# Shaping a nanobody against a Vibrio fluvialis GGDEF protein

The target was a GGDEF domain-containing protein from Vibrio fluvialis.

Target sequence: MRISLALIDVDNFKEINDTHGHVVGDDVLERISDIILSTLRSNDKAYRYGGEEILVSLAHCSLTDATTAMERVRANIGEHVFESEDAQLSVTVSIGIAAIEKNDISYRDVIDRADQLLYKAKQSGKNVVLY

Starting nanobody, numbered sequentially like the target: QVQLQESGGGLVQPGGSLRLSCIASGRTSNLITMGWFRQVPGKERTFVSGITTFGDKAYYVNSVKGRFTISRDRAKNTVYLQMNSLKPEDTAVYYCAARAILEDDDYWGQGTQVTVSS

Co-folded model of the target and the binder:
């Protein structure tokens, strides 16, 4: 059974909170979660993972198909205008993707690879999907 | 196939401290988060704090930030919630919760009562 995992992190989330307050930051996270869920298939799952990270499981999904889906997620979030009271803002996410491999002992191995790629995405300019 | 057992609840005065523990047993290798919820009678359970099983990334509801600290002992499969500067509004049954990847339902402990009263 082919499974891919993606870690999604909101770019510059501290700056959003510092500039607009935590209520706006919480609204942004909620809206991002909605966009992710609306883009995913019924068998895919999304999990809050850390303060501004979301873990996505993509069942029966090759790395290529997972990358296509996550690129759609990234684009949809980036194109959305986030509104809260007197603020309109654009938000991007960075995404790291990994597929399960033969030698993986547990899903922690897959998450670790996705996290390393996520870190690389954020260091390489943010607003990208790395796999 | 995961069982959670809480301990450490009790009665304390306002401003006091308690430390809750939650031991996970069974098939714990697929757990991706563990954490705490609390419930006041007649209301739904509400999130308090969580920690990831990879990277030990902690997160909190705003009302407990700076007062509560979640931590994990990987060797003992145990999650702790250090609760400082307790207030009467923290009175609730505290439930340990765990989420496993690719499963629909979360795992829950039986709950431990925390009462903050003078």
């Amino acid at each position: 059974m082919r499974i891919s995992l993606a870690l999604i992190d909101v770019d510059n989330f501290k700056e959003i909170n510092d500039t607009h307050g935590h209520v706006v930051g919480d609204d942004v996270l909620e809206r991002i979660s909605d966009i992710i869920l609306s883009t995913l298939r019924s068998n895919d799952k999304a999990y809050r993972y850390g303060g501004e990270e979301i873990l996505v499981s993509l069942a029966h999904c090759s790395l290529t198909d997972a990358t296509t889906a996550m690129e759609r997620v990234r684009a949809n979030i980036g194109e959305h205008v986030f509104e809260s009271e007197d603020a309109q803002l654009s938000v991007t996410v960075s995404i790291g993707i990994a597929a399960i491999e033969k030698n993986d002992i547990s899903y922690r191995d897959v998450i670790d690879r996705a996290d390393q790629l996520l870190y690389k995405a954020k260091q390489s300019g943010k607003n990208v999907v790395l796999y | 196939q995961v069982q959670l057992q809480e301990s450490g609840g009790g009665l304390v005065q306002p401003g006091g401290s308690l430390r809750l523990s939650c031991i996970a047993s069974g098939r714990t290798s697929n757990l991706i988060t563990m954490g705490w919820f609390r419930q006041v009678p007649g209301k739904e359970r509400t999130f308090v704090s969580g920690i990831t099983t990879f990277g030990d990334k902690a997160y909190y509801v705003n009302s407990v930030k700076g007062r509560f600290t979640i931590s994990r002992d990987r060797a003992k499969n145990t999650v702790y919630l250090q609760m400082n500067s307790l207030k009467p509004e923290d009175t609730a049954v505290y439930y340990c919760a765990a989420r496993a990847i690719l499963e629909d339902d979360d795992y829950w402990g039986q709950g431990t009562q925390v009462t903050v009263s003078s």

All structures and binding outcomes described here were computed predictions, not experimental measurements.

## CDR3 and CDR1 around target Y47

The first variant, carrying A100W and L102M in CDR3, was predicted to be a weaker binder than the starting design, which served as the reference. Binder A100 had only grazed target Y47, whereas L102 had made a backbone hydrogen bond to Y47 and rested against target Y107. The variant could not be placed reliably, and neither mutation could be blamed alone.

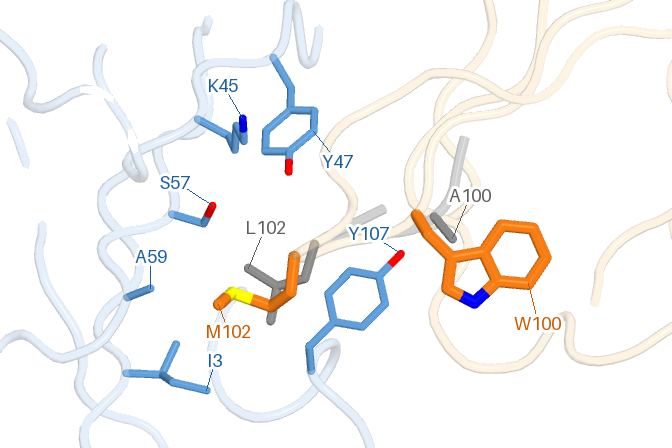
A100W and L102M near target K45, Y47 and Y107, with old side chains in gray, new ones in orange and target residues in blue. Here and below, any dashes link polar atoms that lie close in one sampled model; some don't hold up in repeat predictions, and the text doesn't count them.

When S29T and I32F were introduced into CDR1, predicted affinity fell. Binder S29 had lain at the fringe, by target S106 and R108, while I32 had nestled against target Y47 and L55. A phenyl ring may have crowded that site, although the paired mutations and an uncertain pose left this unresolved.

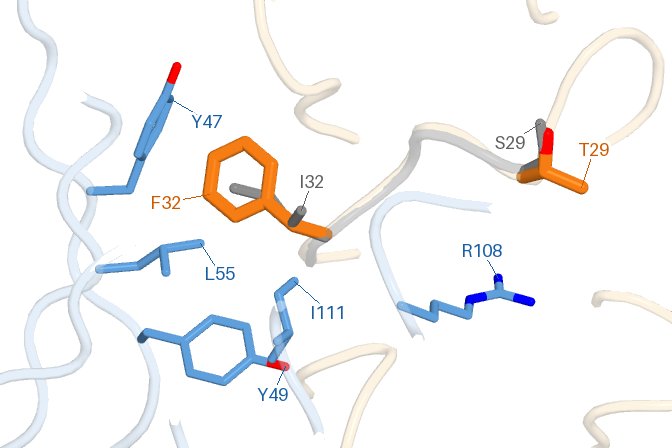
S29T and I32F, laid onto the reference pose, with target Y47, Y49, L55 and R108.

The L102V variant was set against the reference, and its modelled binding was inferior. No dependable pose replaced the one in which leucine had met target Y47 and Y107. Valine is also hydrophobic, but it is shorter and branches nearer the backbone, which suggested that shape mattered here.

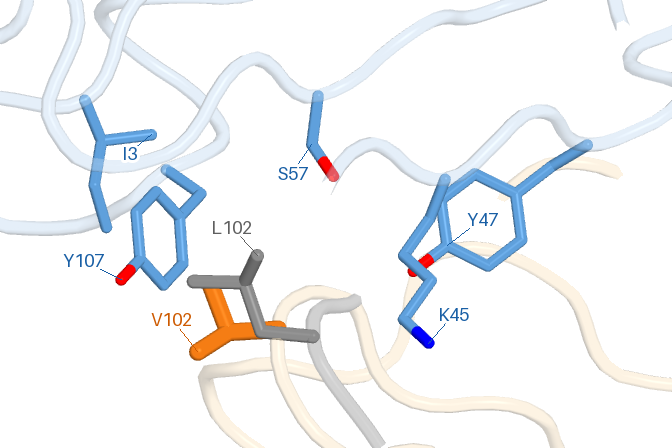
L102V beside target I3, Y47 and Y107.

## CDR2 at the target's glycine loop

With Y59N in CDR2, predicted binding came out about equal to that of the reference, which was kept. The tyrosine had lain against target G50, and the asparagine touched both G50 and G51. Reaching the neighboring glycine with a small polar side chain brought no evident advantage.

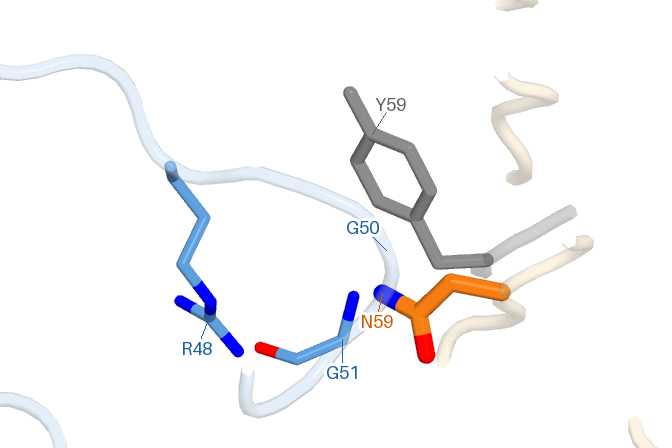
Y59N beside target R48, G50 and G51.

The binder with Y59W was predicted to bind more strongly, and it became the reference. Where tyrosine had covered target G50, tryptophan spread across R48, G50 and G51. Glycines leave their backbone exposed, and the broad indole ring probably made a better cover for that surface.

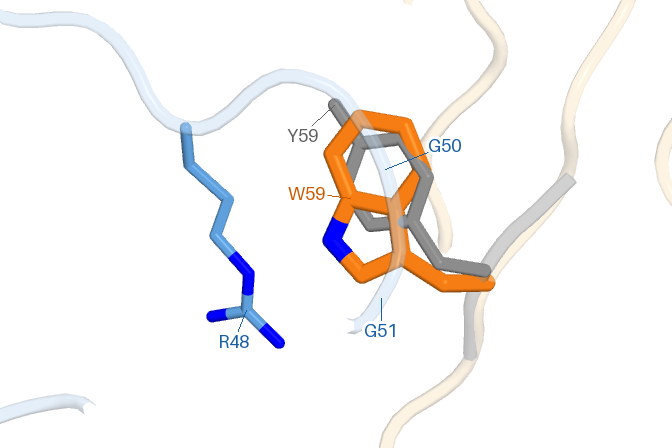
Y59W beside target R48, G50 and G51.

## The surface around target Y47, Y49 and G50

Adding T52Y in CDR2 and R99W in CDR3 made computed affinity fall sharply. Binder T52 had leaned on target Y49, and binder R99 on target Y47, but the variant had no trustworthy placement. Either new aromatic ring may have been too bulky for its site.

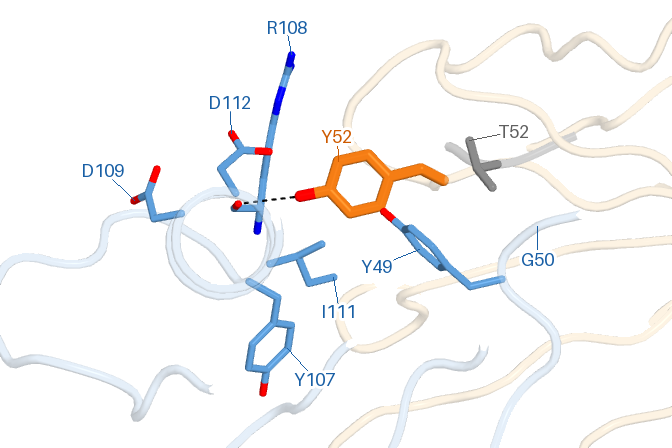
T52Y with target Y49, G50, R108 and I111.

Compared with the reference, the L102I variant was inferior in predicted binding. Isoleucine preserved the backbone hydrogen bond to target Y47 and the packing against Y107, and it also reached target I3. These contacts did not explain the loss, although the similar result with valine hinted that branching close to the backbone was unfavorable.

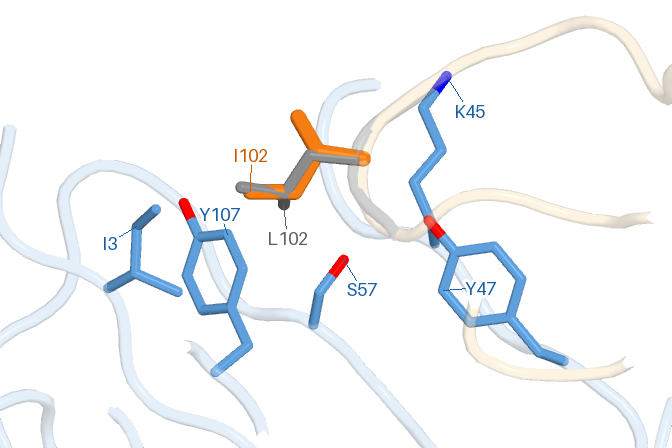
L102I among target I3, Y47 and Y107.

With I32Y, modelled binding came out far weaker than for the reference. This CDR1 isoleucine had fitted among target Y47, Y49 and L55, and its replacement left no credible pose. As in the variant containing I32F, a large ring may have been a poor substitute for a compact aliphatic group.

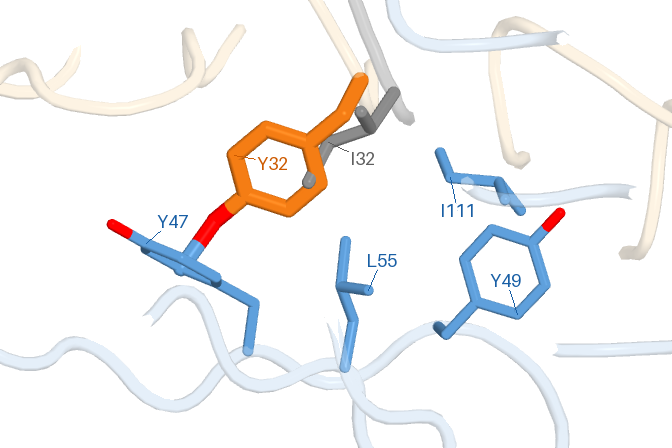
I32Y among target Y47, Y49, L55 and I111.

The binder with W59D was predicted to be much weaker than the reference. It gave up the ring that had covered target R48, G50 and G51, and its position became uncertain. Because the similarly sized asparagine had matched tyrosine here, the negative charge probably added to the cost of lost packing.

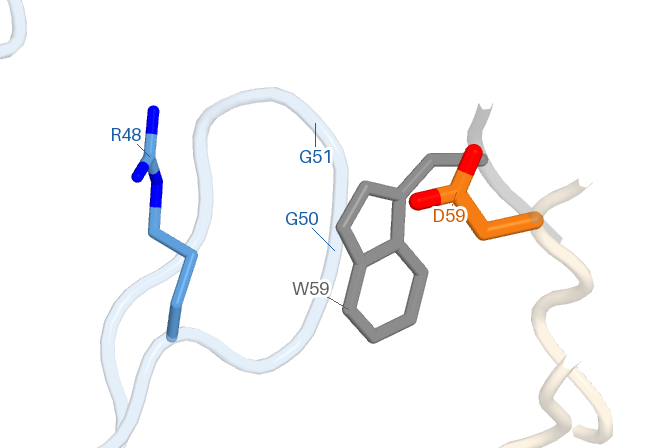
W59D beside target R48, G50 and G51.

## Target K45 and the nearby aromatic residues

When CDR3 was modified by D104N, predicted affinity held steady, and the reference stayed unchanged. A salt bridge to target K45 became a hydrogen bond to the same lysine. A neutral polar partner therefore appeared sufficient at this position.

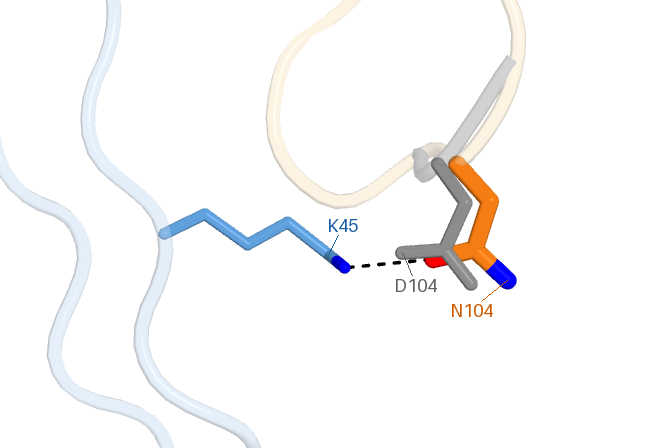
D104N beside target K45.

The T33D variant, altered in CDR1, was inferior to the reference in computed binding. Threonine had packed against target Y49, whereas aspartate only brushed R48 and Y49. Nearby, binder I32 gained a backbone hydrogen bond to Y49, binder F54 traded its own for packing, and binder R99 bonded to the backbone of target R48, with which binder W59 lost contact. The gains apparently did not offset the lost packing or the cost of bringing a charge into the interface.

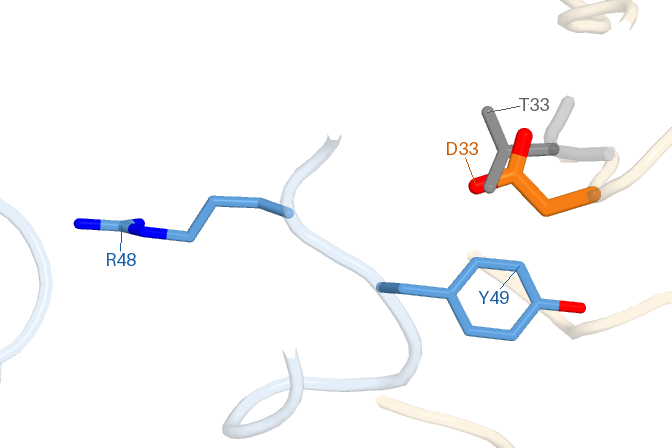
T33D beside target R48 and Y49.

With I101Y in CDR3, predicted binding came out far below that of the reference. Isoleucine had occupied a hydrophobic patch formed by target L5, Y47 and Y107. The variant could not be positioned with confidence, plausibly because that space could not accommodate a longer ring with a polar tip.

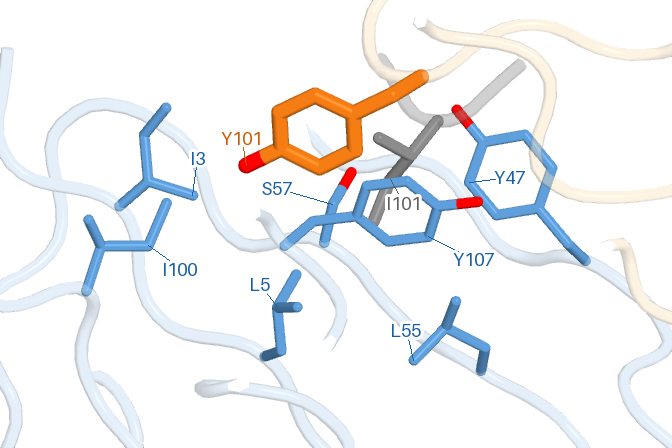
I101Y among target L5, Y47, L55 and Y107.

## CDR2 near target E53 and D115, with CDR3 near Y47

The binder with G55K was predicted to be far stronger and became the reference, retaining Y59W. This CDR2 glycine had made no lasting contact, but lysine formed a salt bridge with D115 on a target helix. Binder F54 lost its backbone hydrogen bond to target Y49, a cost that the new charge pair seemed to outweigh.

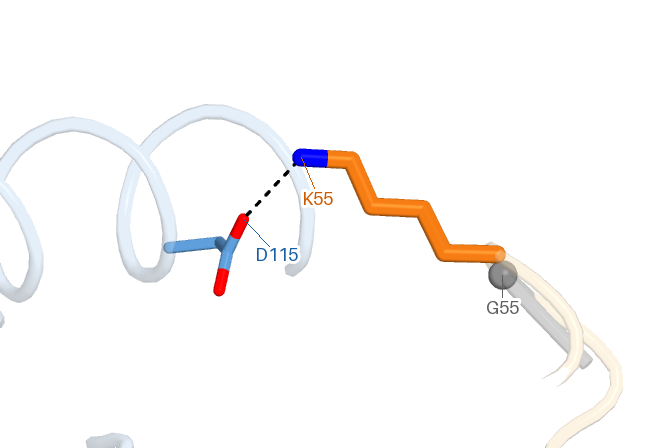
G55K beside target D115.

When F54D in CDR2 was combined with L102W in CDR3, modelled affinity dropped steeply. Phenylalanine had lain along target R108, I111, D112 and D115. Aspartate instead touched and hydrogen-bonded to target Y49, with its charge close to the likewise negative D112. Tryptophan kept the backbone bond to target Y47 but rested on I3 in place of Y107.

Binder L31 and I32 gained contact with target Y107, and binder T53 with R108, while binder I101 came away from Y47. Charge repulsion and disturbed packing were both plausible causes, but the mutations' effects could not be separated.

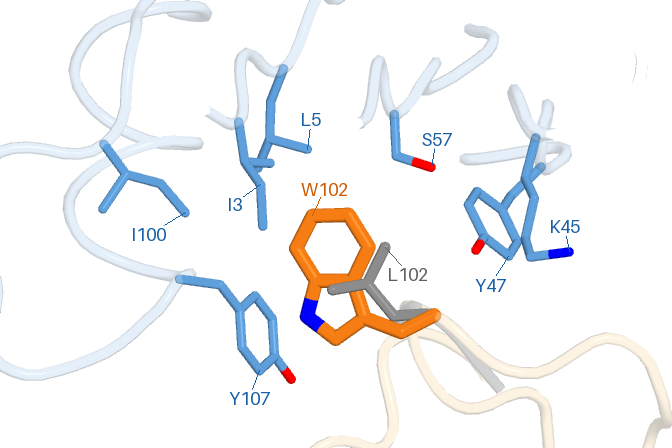
L102W among target I3, L5, Y47 and Y107.

The variant with T52K and R99Q was set against the reference, and its predicted binding was superior, so both mutations were carried forward. Binder K52 kept threonine's packing against target Y49, adding a hydrogen bond to its backbone and a salt bridge to target E53. Binder Q99 stayed against target Y47, as arginine had, and hydrogen-bonded to the backbone of R48.

Elsewhere, binder K57 gave up its salt bridge to E53, and binder F54 left target D112 and D115 while gaining a backbone hydrogen bond to R108. Binder I32 and L102 picked up packing against target Y49 and I3, respectively. The new polar contacts may have anchored the loops better, although neither mutation was tested alone.

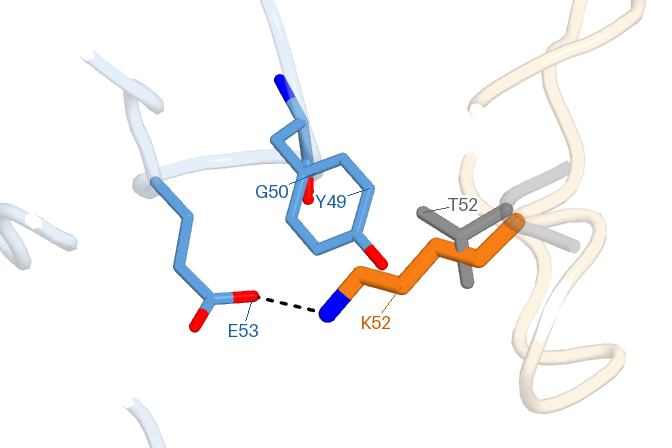
T52K beside target Y49, G50 and E53.

With F54D and L102Q, computed binding came out far weaker than for the new reference, and no reliable pose emerged. Binder F54 had packed against target R108 and I111, and binder L102 against target I3 and Y107, each also making a backbone hydrogen bond. Polar replacements probably suited these sites poorly, but F54D again came with a second mutation, so its share remained unknown.

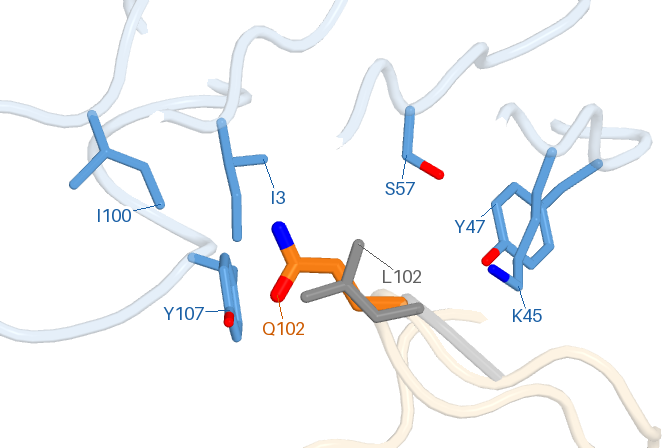
L102Q, laid onto the reference pose, with target I3, Y47 and Y107.

## The CDR3 patch and the glycine loop

Modifying CDR3 with I101E and D104Y caused a large fall in predicted affinity. Binder I101 had sat against target Y47 and Y107, while D104 had packed against target K45 and formed a salt bridge with it. The variant's placement was uncertain. A charge in the hydrophobic patch was a likely liability, although the tyrosine may also have contributed.

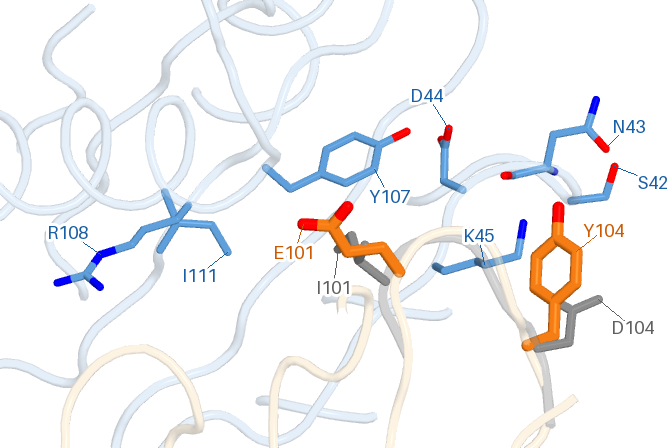
I101E and D104Y, laid onto the reference pose, with target D44, K45, Y107 and R108.

The W59Y variant, which restored the original residue, was far inferior to the reference in modelled binding. Tryptophan had spanned target Y49, G50 and G51, whereas tyrosine reached only G50. This supported the inference that broad coverage of the loop mattered.

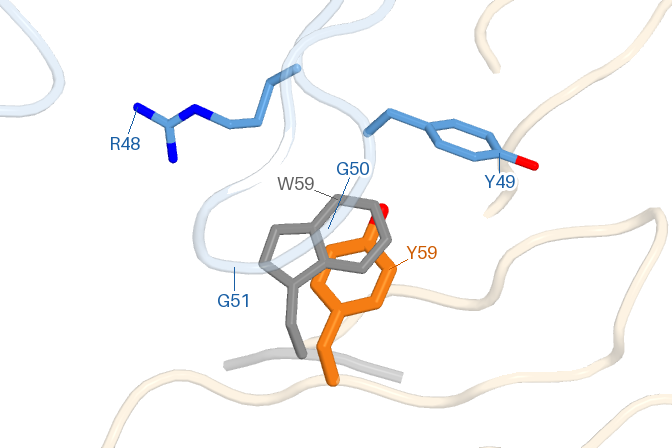
W59Y beside target R48, Y49, G50 and G51.

## The assembled interface

The best design carried T52K, G55K, Y59W and R99Q. It was predicted to bind far better than the starting nanobody, and its interface was modelled with confidence.

Final sequence: QVQLQESGGGLVQPGGSLRLSCIASGRTSNLITMGWFRQVPGKERTFVSGIKTFKDKAWYVNSVKGRFTISRDRAKNTVYLQMNSLKPEDTAVYYCAAQAILEDDDYWGQGTQVTVSS

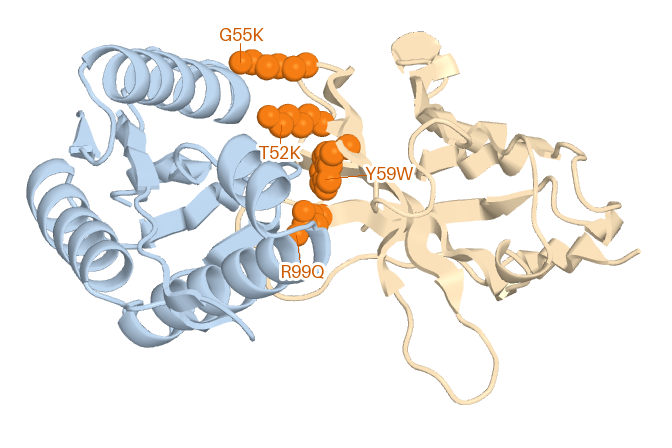
The final complex, with the target in pale blue, the binder in pale orange and the side chains changed by T52K, G55K, Y59W and R99Q as orange spheres.

The predictions favored an aliphatic core of binder I32, I101 and L102 against target I3, Y47, Y49 and Y107, with leucine preferred at 102 even over its close relatives. Around that core they favored threonine at binder position 33 against target Y49, and tryptophan at 59 across the glycine loop. Binder F54 supplied packing against target R108 and I111.

Among the binder's polar residues, the predictions most clearly favored lysine at 55, facing target D115. Lysine at 52 and glutamine at 99 were favored as a pair, reaching target E53 and the backbone of R48 and Y49. Either aspartate or asparagine at 104 served target K45.

The mutations to avoid, by these predictions, were tyrosine at binder position 32 or 101, valine or isoleucine at 102, and aspartate at 33 or 59. Acidic residues at 54 or 101 and large aromatics at 52 or 99 also appeared unfavorable, although that evidence came only from paired mutations.